The target is a DUF4160 domain-containing protein from Burkholderiales.

Target sequence: MKPKIAWVILNMPAVLPPFRAWRIVIYPNDHRPPHVHVLGVEEHARFELLCDLARVKLYSQKGFTLQQLRQLAAYLTRHIGQLCQQWENIHG

Starting nanobody, numbered sequentially along the chain: EVQLVESGGGLVQAGGSLRLSCAASGSTDDILYMGWYRQAPGKQRVVVASILEGFPPEYSNSVKGRFTISRDNAKNTVYLQMNSLKPEDTAVYYCWLEDLYGERYWGQGTQVTVSS

All structures and binding effects here are computed, not measured, and may be mistaken.

The first mutant carries Tyr33→Leu in the nanobody's CDR1, and the predicted effect is negative. In the parent, the tyrosine lies against the target's Arg55 and Thr77. Leucine keeps some hydrophobic bulk but gives up the ring and hydroxyl. This mutant cannot be docked with confidence, so what replaces those contacts is unknown.

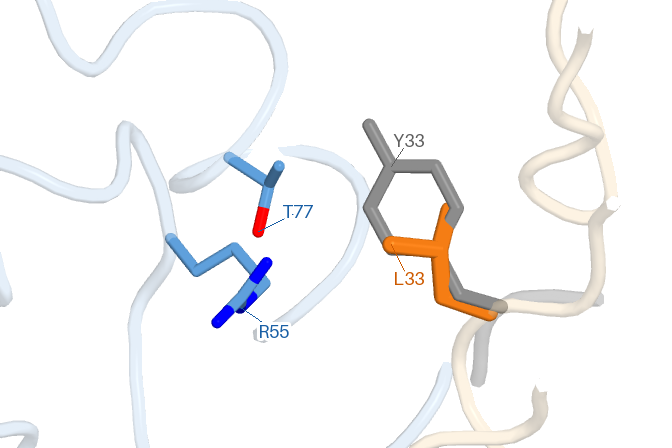
Tyr33→Leu beside target Arg55 and Thr77, with the old side chain gray, the new one orange and the target's residues blue. Dashes in these pictures mark polar contacts in a single prediction; the description keeps to bonds found in a majority of the models.

Pairing Asp30→Arg in CDR1 with Leu100→Arg in CDR3 has a strongly negative predicted effect. Asp30 only grazes target Leu66 and Arg70, whereas Leu100 rests on target Leu69 and Arg70 and makes a main-chain hydrogen bond with Leu58. No reliable pose emerges. Two new positive charges near Arg70 are plausibly repelled, though neither mutation can be blamed individually.

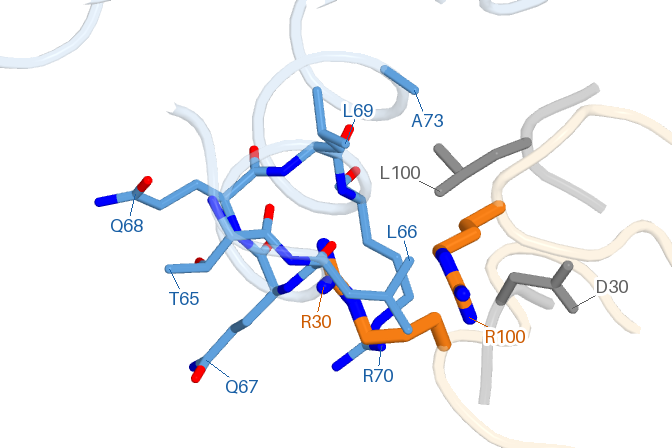
Asp30→Arg and Leu100→Arg, overlaid on the parent's pose, near target Leu66, Leu69 and Arg70.

For Tyr101→Arg in CDR3, the predicted effect is negative. The parent's ring sits against target Leu58, and a flexible, charged side chain probably covers that leucine less well. The mutant's placement is too uncertain to confirm this.

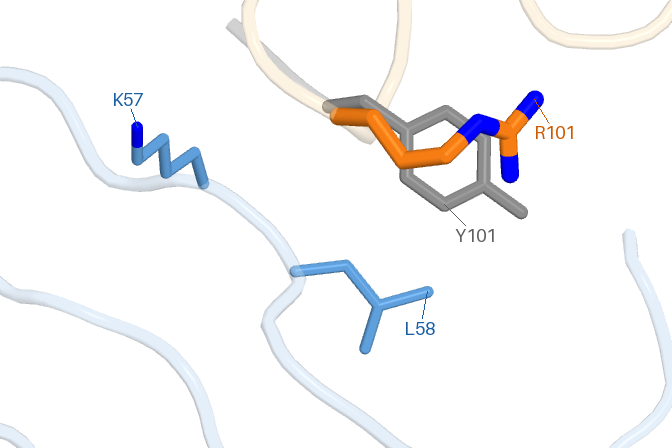
Tyr101→Arg with target Lys57 and Leu58.

Glu98→Arg, also in CDR3, gives a large negative predicted effect. The glutamate both leans on target Arg55 and forms a salt bridge with it. Reversing the charge would turn attraction into repulsion, a likely reason why no convincing complex is found.

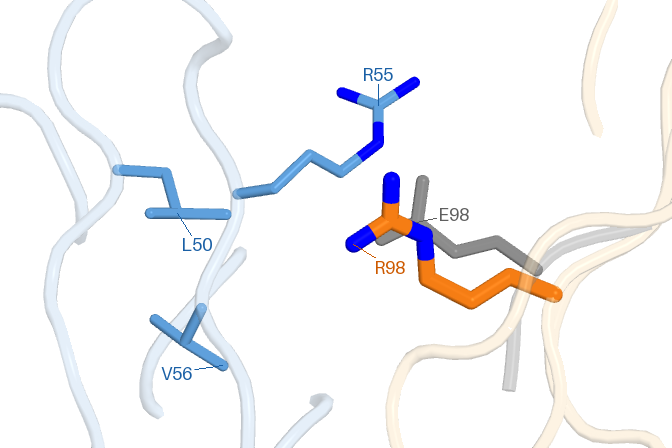
Glu98→Arg, superposed on the parent's pose, with target Leu50, Arg55 and Val56.

With Tyr101→Glu the predicted effect is strongly negative, and the binding mode is unresolved. An acid might seem suited to the nearby target Lys57, but the tyrosine's actual partner is Leu58. Since both charges fare badly here, the position appears to need a nonpolar surface.

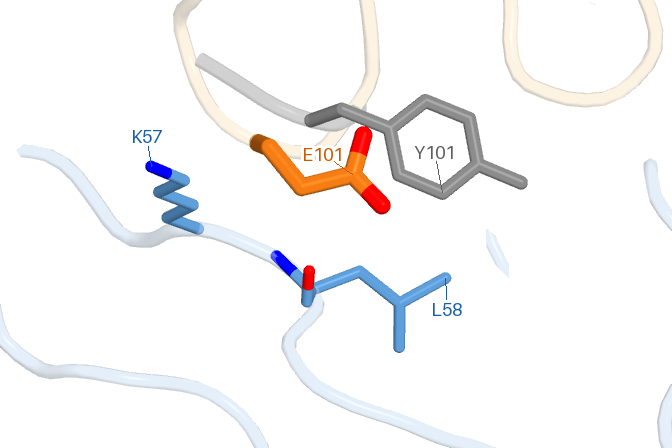
Tyr101→Glu next to target Lys57 and Leu58.

Tyr33→Thr comes out negative in the prediction. Threonine is short and branched, and would hardly span target Arg55 and Thr77 as the ring does. There is no trustworthy model of the complex in which to check its contacts.

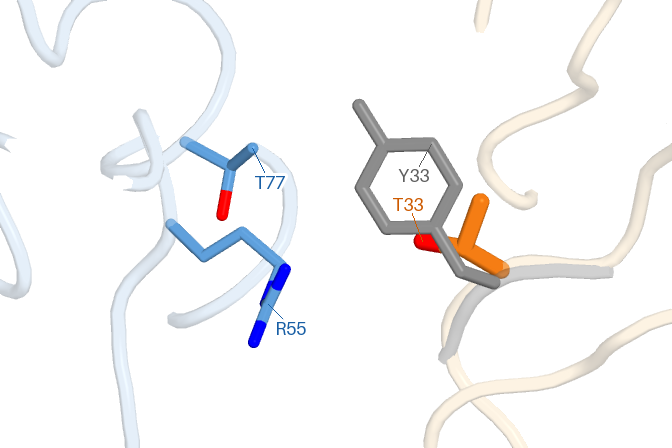
Tyr33→Thr alongside target Arg55 and Thr77.

The predicted effect of Glu98→Leu is strongly negative. Leucine could in principle still lie along target Arg55, but it cannot form the salt bridge, and the nanobody finds no dependable pose. Removing the charge is thus very costly even without reversing it, which suggests that the ion pair itself matters.

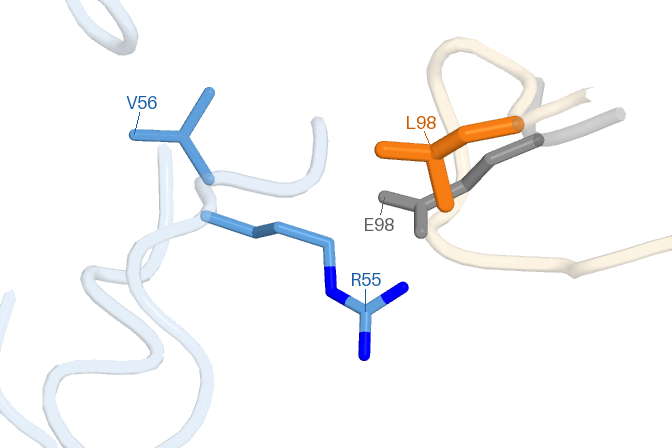
Glu98→Leu with target Arg55 and Val56.

Tyr33→Ser has an essentially neutral predicted effect, and the parent is retained. Serine gives up the contacts with target Arg55 and Thr77 and makes no lasting ones of its own. Elsewhere, the backbone hydrogen bond to target Arg70 passes from the nanobody's Asp29 to Ile31, its Arg104 settles against target Arg55, and its Arg71 approaches the like-charged Arg70. The ring is evidently dispensable, and these contacts do not explain why serine is tolerated when leucine and threonine are not.

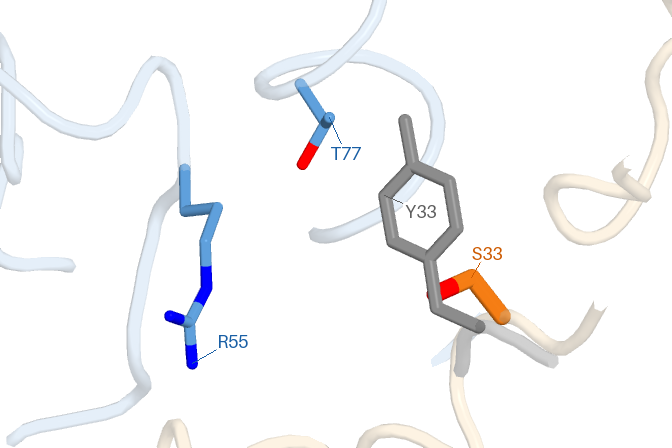
Tyr33→Ser near target Arg55 and Thr77.

Gly102→Ala in CDR3 has a positive predicted effect, and this mutant becomes the parent. Glycine only brushes target Lys57, while alanine packs against it, and the nanobody's Leu100 now also packs against target Leu58. The methyl group probably fills a small gap and may restrain the loop where it meets the target's strand.

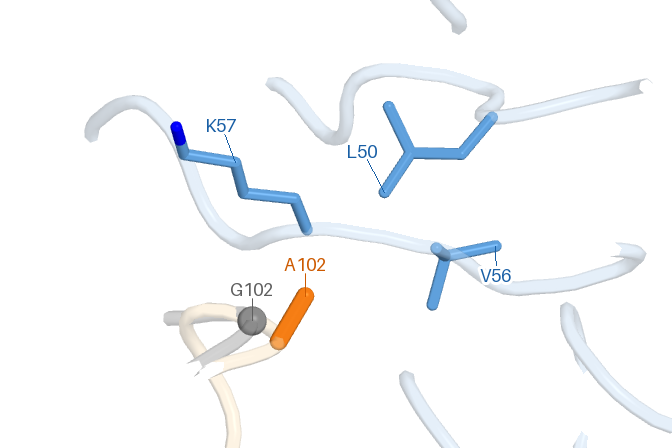
Gly102→Ala with target Leu50, Val56 and Lys57.

When Asp30→Ile is combined with Glu53→Gln in CDR2, the predicted effect is strongly negative. Glu53 lies against target Arg70 and forms a salt bridge with it, while Asp30 is marginal to Leu66 and Arg70. The mutant has no well-defined pose. Losing the salt bridge is a reasonable suspect, but two acids disappear together and their contributions cannot be separated.

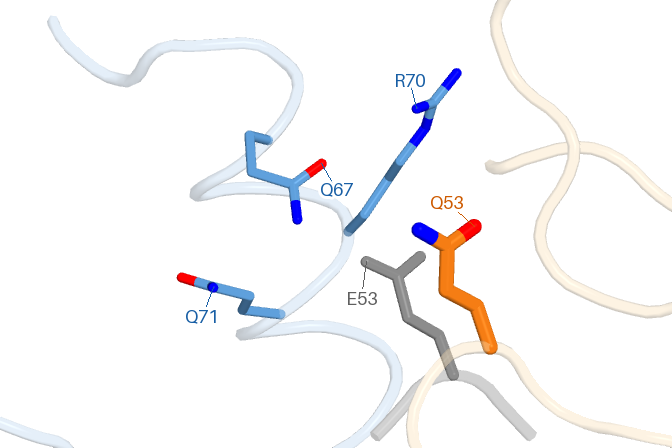
Glu53→Gln with target Gln67, Arg70 and Gln71.

Leu32→Phe in CDR1 and Phe55→Ser in CDR2 together give a positive predicted effect, and both are carried forward. Phe32 meets the same target residues as the leucine, Arg70, Ala73 and Ala74, where the small alanines plausibly leave room for a broad ring. At nanobody position 55, packing against target Ala74, Tyr75 and Arg78 is exchanged for a hydrogen bond to Arg78.

The surroundings adjust too. The nanobody's Leu52 reaches target Arg78, its Ala102 gains a backbone hydrogen bond to target Arg55, and its Tyr33 loses contact with that arginine. The gain could come from either mutation or both.

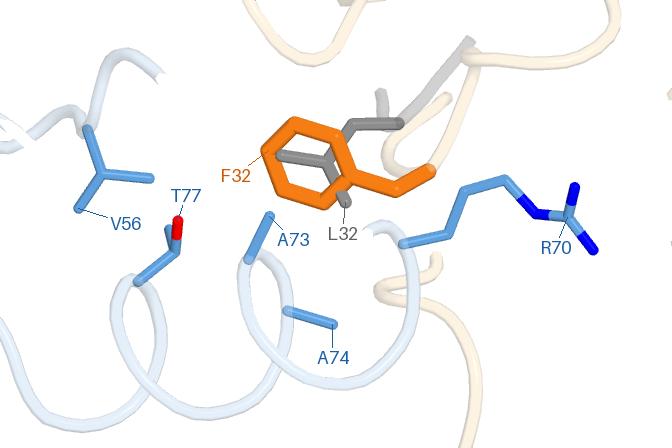
Leu32→Phe among target Arg70, Ala73, Ala74 and Thr77.

On this new parent, the predicted effect of Asp30→Thr is positive, so the threonine is kept as well. Old and new side chains alike make only glancing contact with target Leu66 and Arg70, and the contacts do not account for the improvement. It does suggest that an acid is unnecessary here.

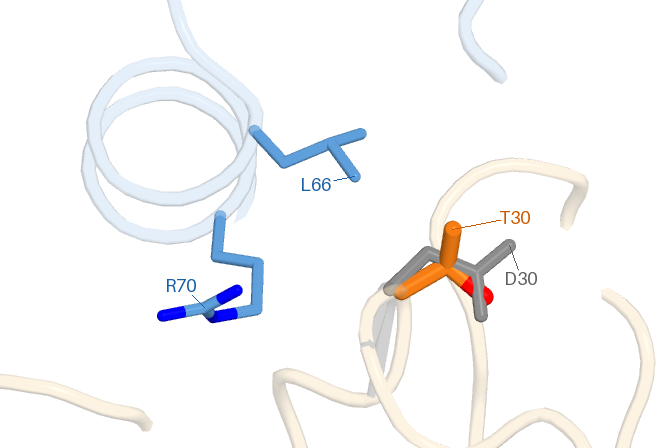
Asp30→Thr beside target Leu66 and Arg70.

Ser55→Asn with Leu100→Tyr is predicted to be neutral, leaving the parent in place. Asparagine preserves the hydrogen bond to target Arg78. Tyrosine keeps the main-chain bond to target Leu58 and the packing against Leu58, Leu69 and Arg70. Each seems to do its predecessor's job, although opposing effects could be cancelling.

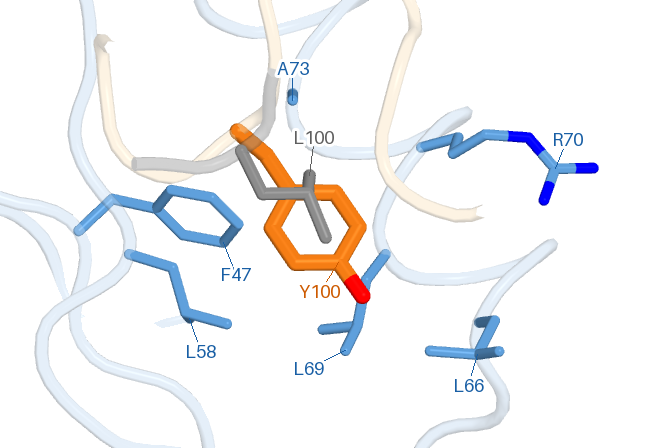
Leu100→Tyr among target Phe47, Leu58, Leu66, Leu69, Arg70 and Ala73.

Tyr101→Phe makes no appreciable difference to the prediction and is not adopted. Phenylalanine rests on target Leu58 just as tyrosine does. Taken with the charged replacements, this points to the ring as the useful part, with the hydroxyl contributing little.

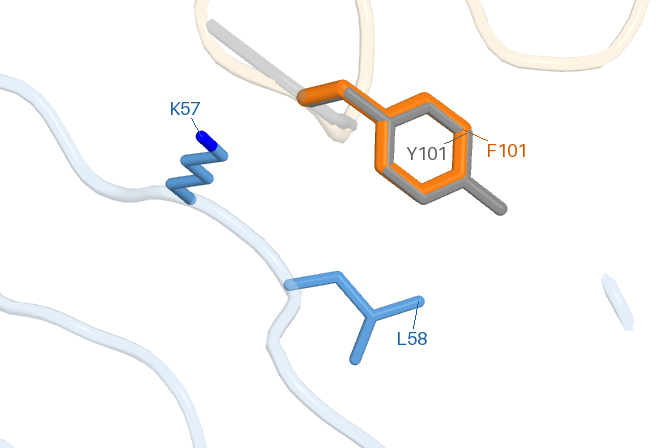
Tyr101→Phe with target Lys57 and Leu58.

For Glu103→Asn in CDR3, the predicted effect is neutral and the parent stays. The glutamate has no persistent partner on the target, and asparagine merely skims target Arg55, as expected of a position on the fringe of the interface.

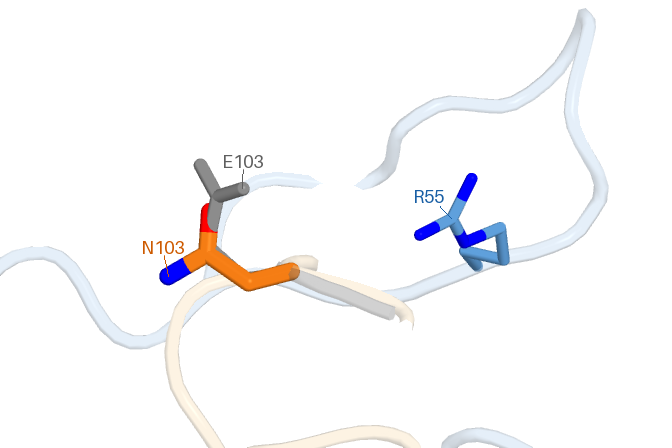
Glu103→Asn near target Arg55.

Arg104→Asp in CDR3 has a negative predicted effect. The parent's arginine packs against target Arg55 despite their like charges, and aspartate replaces that contact with a salt bridge. Charge alone would argue for the swap. Perhaps the long arginine supplies packing or loop support that the short acid cannot, but the contacts do not settle it.

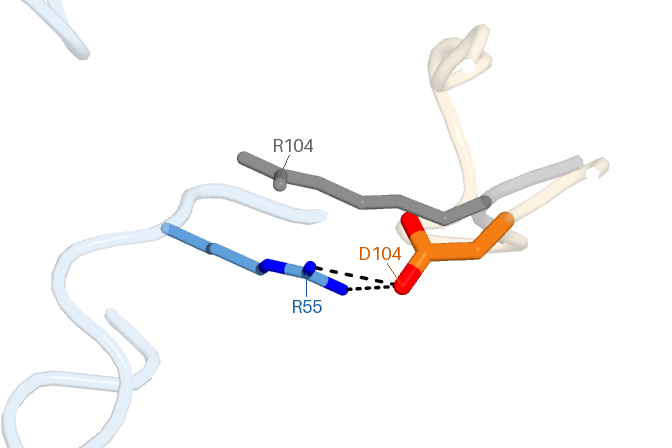
Arg104→Asp beside target Arg55.

The best design therefore carries Asp30→Thr, Leu32→Phe, Phe55→Ser and Gly102→Ala. Its predicted effect relative to the starting nanobody is strongly positive, and its interface is modelled with confidence.

Final sequence: EVQLVESGGGLVQAGGSLRLSCAASGSTDTIFYMGWYRQAPGKQRVVVASILEGSPPEYSNSVKGRFTISRDNAKNTVYLQMNSLKPEDTAVYYCWLEDLYAERYWGQGTQVTVSS

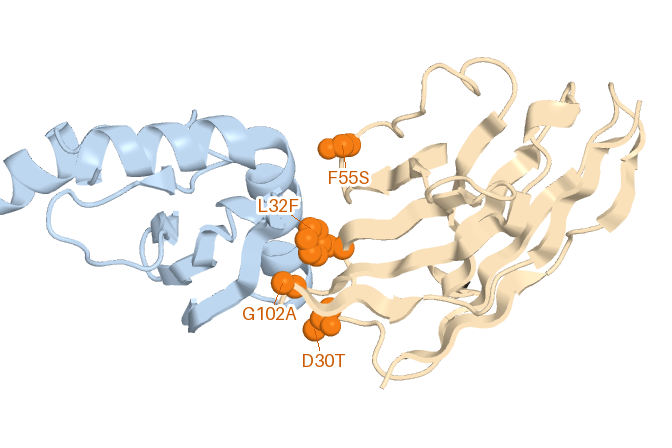
The whole final complex, with the target pale blue, the nanobody pale orange and the side chains that differ from the start as orange spheres.

Against this target, the predictions favor a binder that engages three arginines and covers the nonpolar surface between them. Target Arg55 calls for an acid at nanobody position 98, the clearest requirement. Target Arg70 is met by a salt bridge from Glu53, probably worth preserving, and a backbone hydrogen bond from Asp29. Target Arg78 accepts a small polar partner, serine or asparagine, at position 55.

Along the target's helix, the favored design places Phe32 over Ala73 and Ala74, with Leu52 and Tyr33 against Thr77. Along the strand, the models favor a large uncharged residue at nanobody position 100 with its backbone bonded to Leu58, an aromatic ring at 101, and alanine over glycine at 102 against Lys57. At the edge, threonine is preferred to aspartate at 30, and 103 tolerates asparagine.

The predictions argue against losing the acid at 98, placing either charge at 101, putting leucine or threonine at 33, and introducing arginines at 30 and 100 together. They also favor keeping Arg104 over aspartate, so even on this basic surface an extra salt bridge need not make a better design.